# Designing a minibinder for a Brevundimonas DUF2604 domain-containing protein

Target sequence: MSPQKPDDPSKGPKDKPPNKITITVIYNGAPMPLEVSVNQALQAVLQDALQLFGIGAGPLLFNEAGQELALNQSVKDAGLVEGSRVLLRPRAVAGGVPCG

Starting minibinder: SPLLRRAARLFRRFLQNVNNEDENEENGEGGEEKRRRRMRRIFRYIETLEELMEMERRRRALRALRRLRRIARRGGSIKEIMRALDEIMRILA

In silico complex, binder last:
């Protein structure tokens, strides 16, 4: 564990917006909690999600509207907040149009 | 259920971290907002566990339904089919 306090190890001053949030990652309908930093790149979030479910590469991250989330942005840039739900699934094939 | 067990362990770890913060209690507005945020996270873990438990129940029912399908496909008796359906009903009750 880091020498800083567990709930906000990088923050020392007053209760500012948290650097860490809990999102829900859904794979094949199964939800799992994932702790992420708001500054974390979605590419790293994807890797953590794949490991969490014990699956290999291939799936991508989508919001609940079905839009693919660009992996080269941060959690914050993607608009993800405490309690956000994201979908872990392959891009649609053969005529699916979920934009992404 | 491996995902349910894993989610429960993640929740326990979160709670252990919260418990270890007893010297981090902040007075005033910051401390109260921190406690509210913590409670929201706790409820999210609970909701996730509830969803996983419901999924396990449905998966058990689906496995039982697949067994029923095999009985019917191989010409099983009506009594066998009825017993298999009764199992599904018990799971879903």
């Amino acid at each position: 564990m880091s020498p800083q306090k567990p709930d906000d190890p990088s923050k020392g001053p007053k209760d500012k917006p948290p650097n860490k949030i809990t999102i829900t990652v859904i794979y094949n309908g199964a939800p799992m909690p994932l702790e992420v930093s708001v500054n974390q790149a979605l590419q790293a979030v994807l890797q953590d999600a794949l490991q969490l479910f014990g699956i290999g590469a291939g799936p991508l991250l989508f919001n609940e509207a079905g839009q693919e989330l660009a992996l080269n942005q941060s959690v914050k840039d993607a608009g993800l907040v405490e309690g956000s739900r994201v979908l872990l699934r392959p891009r649609a094939v053969a005529g699916g149009v979920p934009c992404g | 259920s491996p995902l349910l067990r894993r989610a429960a362990r993640l929740f326990r770890r979160f709670l252990q971290n919260v418990n270890n913060e007893d010297e981090n209690e902040e007075n005033g507005e910051g401390g109260e907002e921190k406690r509210r945020r913590r409670m929201r996270r706790i409820f999210r873990y609970i909701e996730t566990l509830e969803e996983l438990m419901e999924m396990e129940r449905r998966r058990r029912a689906l496995r039982a339904l697949r067994r029923l399908r095999r009985i019917a496909r191989r010409g099983g008796s009506i009594k066998e089919i009825m017993r298999a359906l009764d199992e599904i009903m018990r799971i879903l009750a």

All structures and outcomes here come from computation, and none from experiment.

## Binder helices 1 and 2 against the target's loops and strands

What happens when the starting design receives R37H and R40A, both in helix 2?

Result: The design ranks higher and becomes the reference. His37 keeps arginine's contact with target Pro18, and adds hydrogen bonds to target Glu82 and the Lys20 backbone. Ala40 only grazes Glu82, where Arg40 had no steady contact, and binder Arg41 loses its salt bridge to Glu82. The new hydrogen bonds may explain the gain, but neither replacement is tested alone. Both are carried forward.

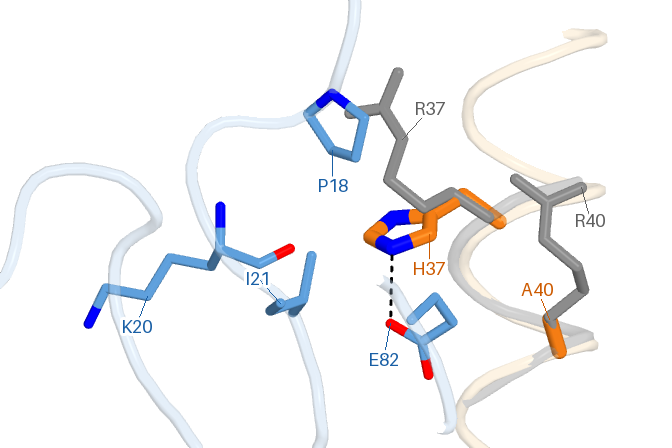
R37H and R40A near target Pro18, Lys20 and Glu82, with the old binder laid onto the new pose, old side chains gray, new ones orange and target residues blue. Throughout, dashed lines are the polar contacts of just the one model drawn; the discussion ignores those that don't recur across predictions.

How does the reference respond to L10F in helix 1 together with R44S in helix 2?

Result: Predicted binding is greatly reduced. In the reference, Leu10 brushes target Met32, Pro33 and Leu52, while Arg44 rests against target Gly83. The new design cannot be placed reliably on the target, and either replacement could be responsible.

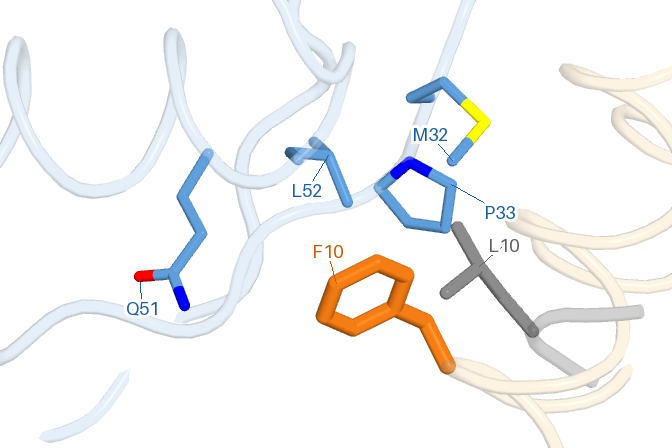
L10F beside target Met32, Pro33 and Leu52.

What does R41Y do in helix 2?

Result: It is predicted to weaken binding sharply. Arg41 forms a hydrogen bond with target Thr22 and a salt bridge with Glu35, and lies against Glu82. Tyrosine's placement is uncertain, but it lacks the positive charge that probably suits these acidic neighbors.

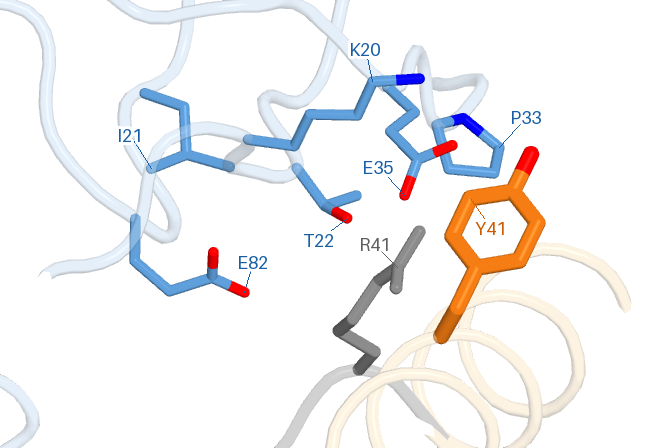
R41Y among target Thr22, Glu35 and Glu82.

## Helix 1 and the surface around target Met32

How does L3A, near the start of helix 1, compare with the reference?

Result: It ranks far lower. Leu3 nestles against target Met32 in a strand and Phe53 in a helix. No dependable binding arrangement emerges with alanine, whose methyl group is probably too short to cover this hydrophobic patch.

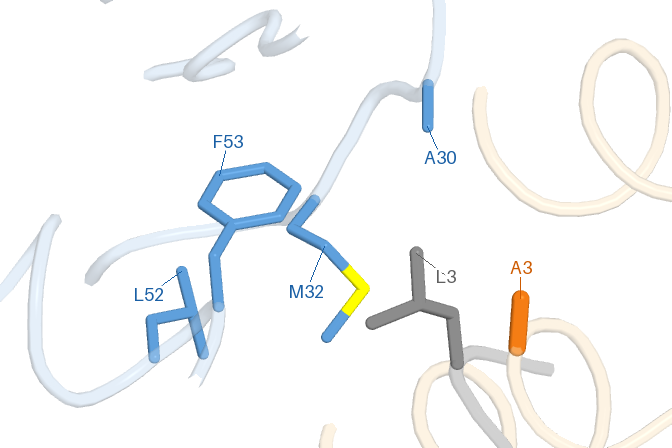
L3A near target Met32 and Phe53, with the variant laid onto the earlier pose.

What follows from L3M in helix 1 combined with H37E in helix 2?

Result: The design is predicted to bind more weakly, and its position on the target is uncertain. Methionine is hydrophobic but more flexible than the leucine that meets target Met32 and Phe53. Glutamate brings negative charge to where His37 hydrogen-bonds with target Glu82, possibly causing repulsion. Their effects cannot be separated.

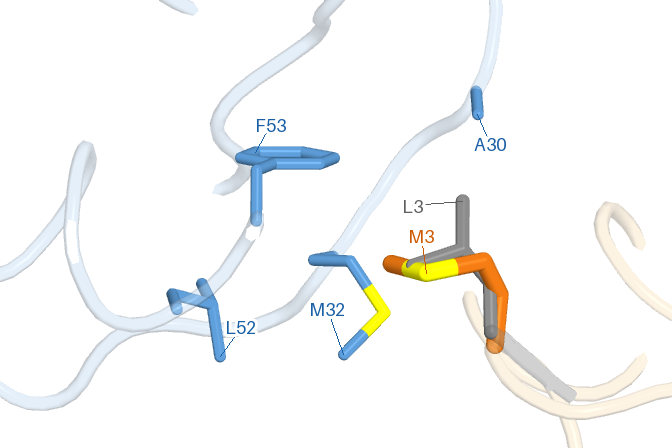
L3M next to target Met32 and Phe53.

What is the effect of A7P in helix 1?

Result: The design ranks much worse. Ala7 touches target Met32, and the proline version finds no trustworthy fit. Proline cannot donate a backbone hydrogen bond, so it may distort the helix that also holds binder Leu3.

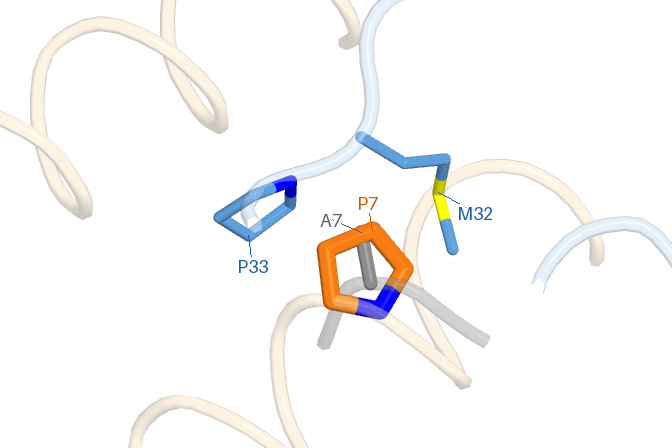
A7P facing target Met32 and Pro33.

## The middle of helix 2 and its surroundings

How do R44D in helix 2 and R59K in helix 3 fare together?

Result: They rank lower than the reference, with no reliable placement. Arg44 touches target Gly83, so aspartate could put negative charge close to the neighboring Glu82. Arg59 has no steady target contact and lysine keeps its charge, making R44D the likelier cause, though it is not isolated.

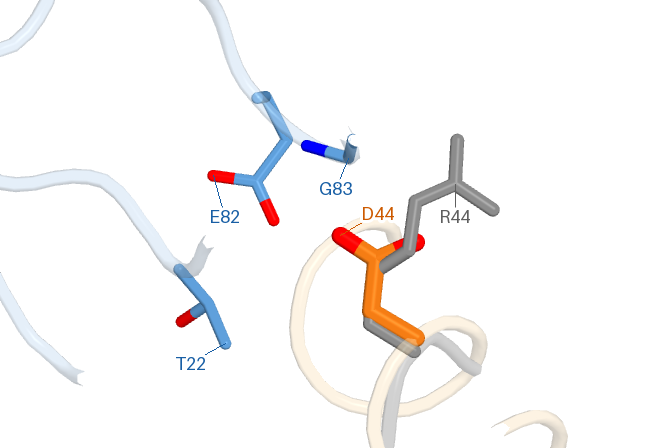
R44D near target Thr22, Glu82 and Gly83, with the variant laid onto the earlier pose.

What happens when L3A in helix 1 is paired with E51F in helix 2?

Result: Predicted binding is heavily reduced, and the arrangement is unclear. Besides shortening the side chain that meets target Met32 and Phe53, the design gives up Glu51, which touches target Pro31 and forms a salt bridge with Arg85. L3A already ranks far lower alone, so this says little about E51F.

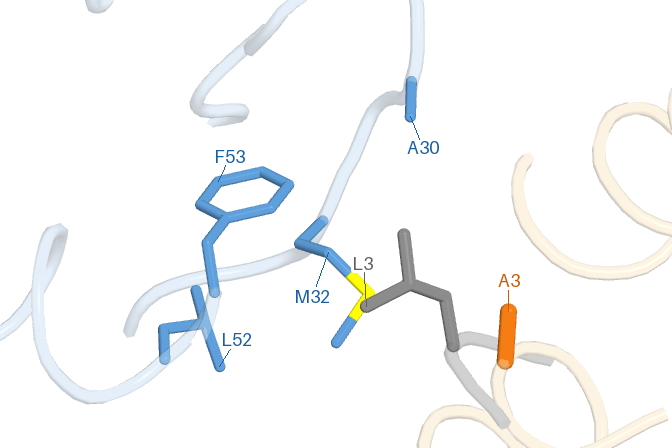
L3A beside target Met32 and Phe53, with the variant laid onto the earlier pose.

Where does R44Y, in helix 2, rank?

Result: It ranks worse than the reference. Arg44 lies against the target's loop at Gly83. The new contacts cannot be established, but a rigid aromatic ring may be harder to accommodate there than a flexible arginine.

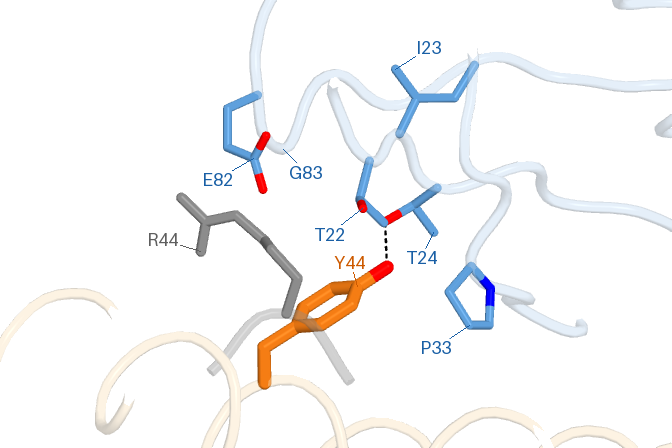
R44Y near target Thr22, Thr24, Glu82 and Gly83.

What does L10R do in helix 1?

Result: This replacement is predicted to weaken binding and leaves the fit in doubt. Leu10 makes only light contact with target Met32, Pro33 and Leu52, which hardly explains the loss. A long, charged side chain may suit this nonpolar edge poorly, or disturb the binder's own packing.

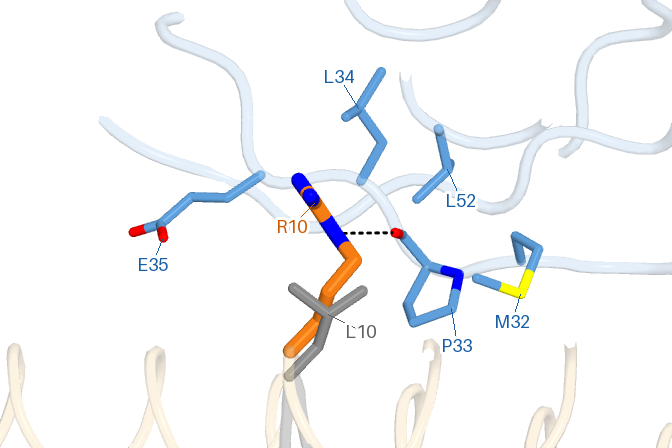
L10R alongside target Met32, Pro33 and Leu52.

How does the binder respond to L52V in helix 2?

Result: It is predicted to bind far more weakly. Binder Leu52 sits against target Pro31, and the valine design has no convincing placement. Valine is shorter and less comfortable in a helix, so both reach and helix stability may suffer.

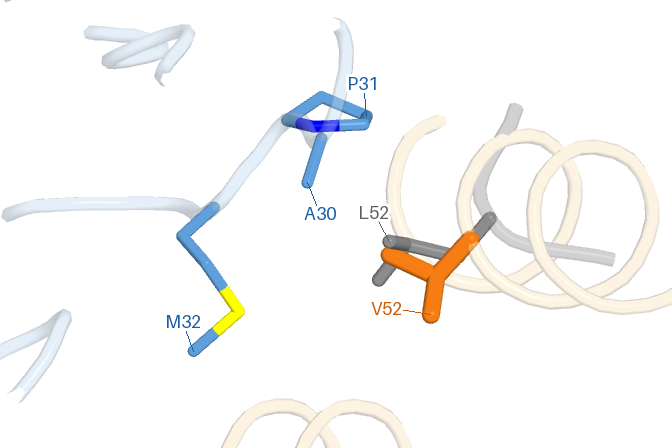
Binder L52V by target Ala30, Pro31 and Met32.

What comes of R41F in helix 2?

Result: The design ranks far lower, with no dependable fit. Phenylalanine can reproduce neither Arg41's hydrogen bond to target Thr22 nor its salt bridge to Glu35. Together with R41Y, this suggests that aromatic bulk is a poor substitute for a charged hydrogen-bond donor here.

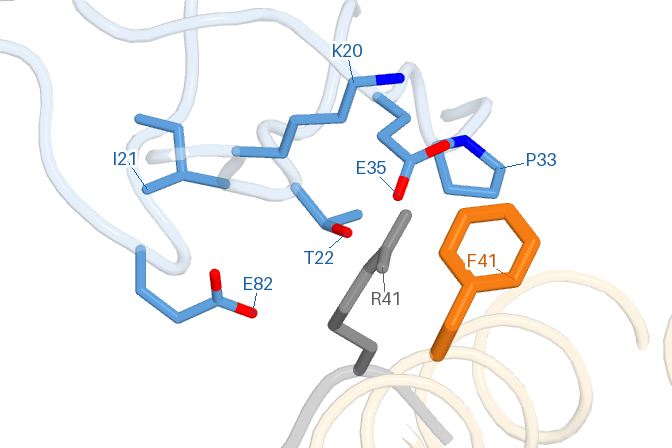
R41F amid target Thr22, Glu35 and Glu82.

## Helix 2 from target Gly83 to Pro31

What is the effect of R44E?

Result: Predicted binding is strongly reduced. The arginine that touches target Gly83 gives way to an acid, and the arrangement becomes uncertain. Repulsion from target Glu82 is a plausible reason, consistent with the design containing R44D.

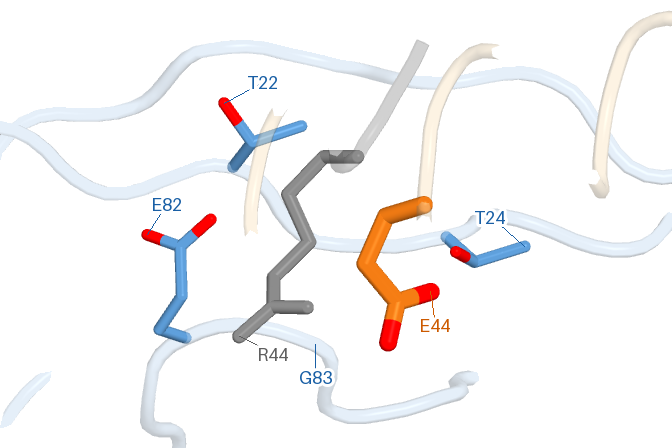
R44E close to target Thr22, Glu82 and Gly83.

How does E47M compare with the reference?

Result: It ranks far higher and becomes the new reference. Neither Glu47 nor Met47 contacts the target steadily, and binder His37 even loses its hydrogen bond to target Glu82. The contacts therefore do not explain the gain. Removing a negative charge or stabilizing the helix might contribute.

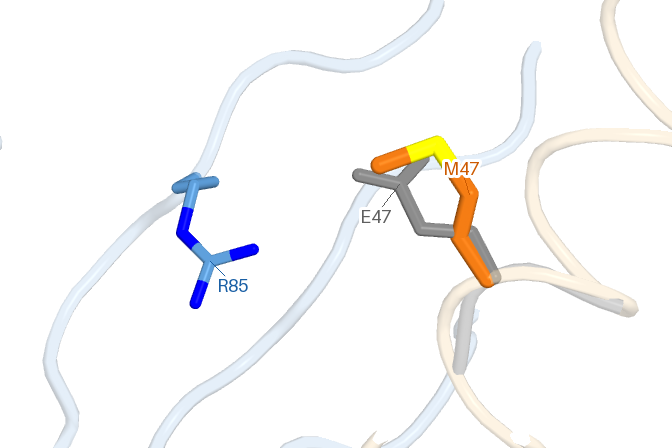
E47M shown with target Arg85.

With Met47 in place, what does R44T do?

Result: The design is predicted to bind much more tightly and takes over as the reference. Thr44 keeps the contact with target Gly83, adds one with Thr22 and hydrogen-bonds to Glu82. Binder Arg41 now also touches target Ile21, and binder Thr48 gains a hydrogen bond to target Thr24.

A compact, neutral side chain with both a hydroxyl and a methyl group may let the helix settle closer than tyrosine or an acid would. Serine also has a hydroxyl, but it appears only alongside L10F and without Met47, so the comparison is inconclusive.

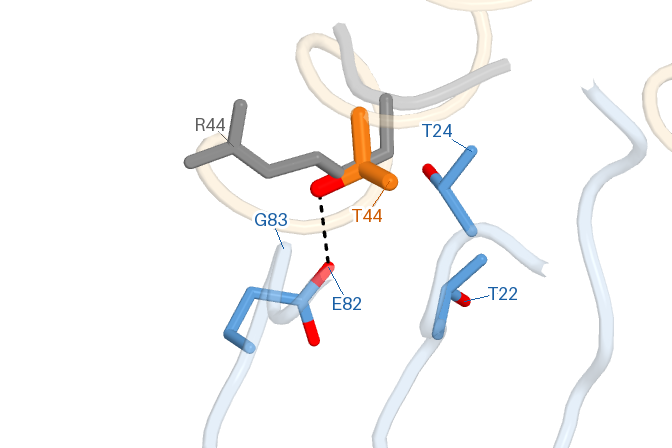
R44T with target Thr22, Thr24, Glu82 and Gly83.

What happens with L52P in the binder?

Result: The design ranks much worse and cannot be positioned with confidence. Proline removes the leucine that meets target Pro31 and probably disrupts helix 2. As with valine, shorter reach and poorer helix formation could both matter.

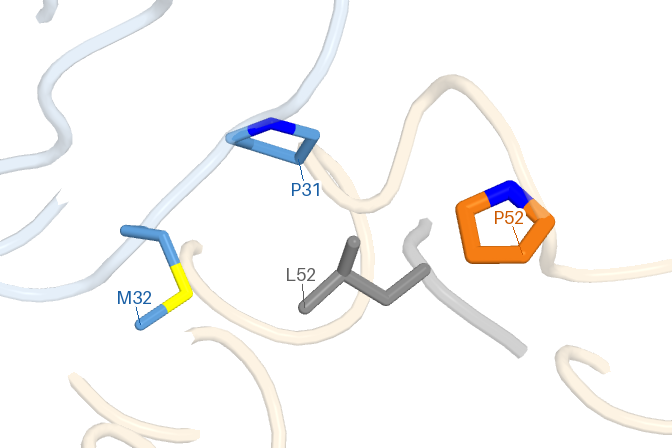
Binder L52P near target Pro31 and Met32, with the variant laid onto the earlier pose.

## The whole interface

The best design carries R37H, R40A, R44T and E47M. It ranks far higher than the start, and its interface is predicted with confidence.

Its sequence: SPLLRRAARLFRRFLQNVNNEDENEENGEGGEEKRRHRMARIFTYIMTLEELMEMERRRRALRALRRLRRIARRGGSIKEIMRALDEIMRILA

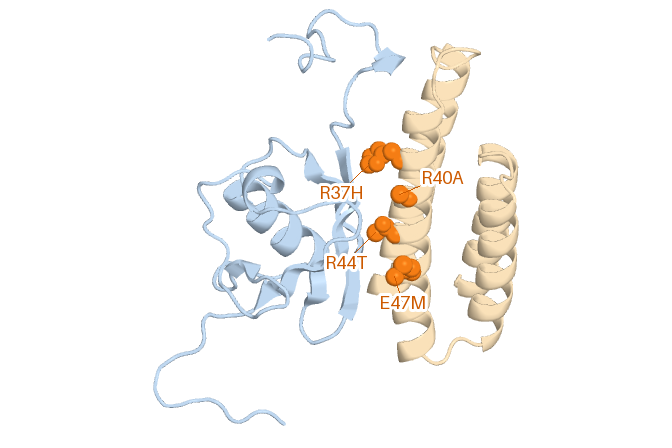
The final complex, with the target pale blue, the binder pale orange and side chains that differ from the start as orange spheres.

The predictions favor nonpolar cover for the target's Pro31, Met32, Pro33 and Phe53. Leucine is preferred at binder positions 3 and 52, with alanine at 7 and leucine at 10. Binder Arg6, Tyr45, Thr48 and Met55 also line this surface and its edges, although none is varied here.

On the polar side, they favor arginine at binder position 41 for target Thr22 and Glu35, and threonine at 44 for Thr22, Glu82 and Gly83. Binder His37, introduced with Ala40, bonds to the target's Lys20 backbone, while binder Glu51 pairs with target Arg85. Methionine is favored over glutamate at binder position 47 without any steady contact.

The predictions argue against shortening binder Leu3 or Leu52, proline at 7 or 52, arginine at 10, aromatic rings at 41, and tyrosine or negative charge at 44, beside the target's Glu82.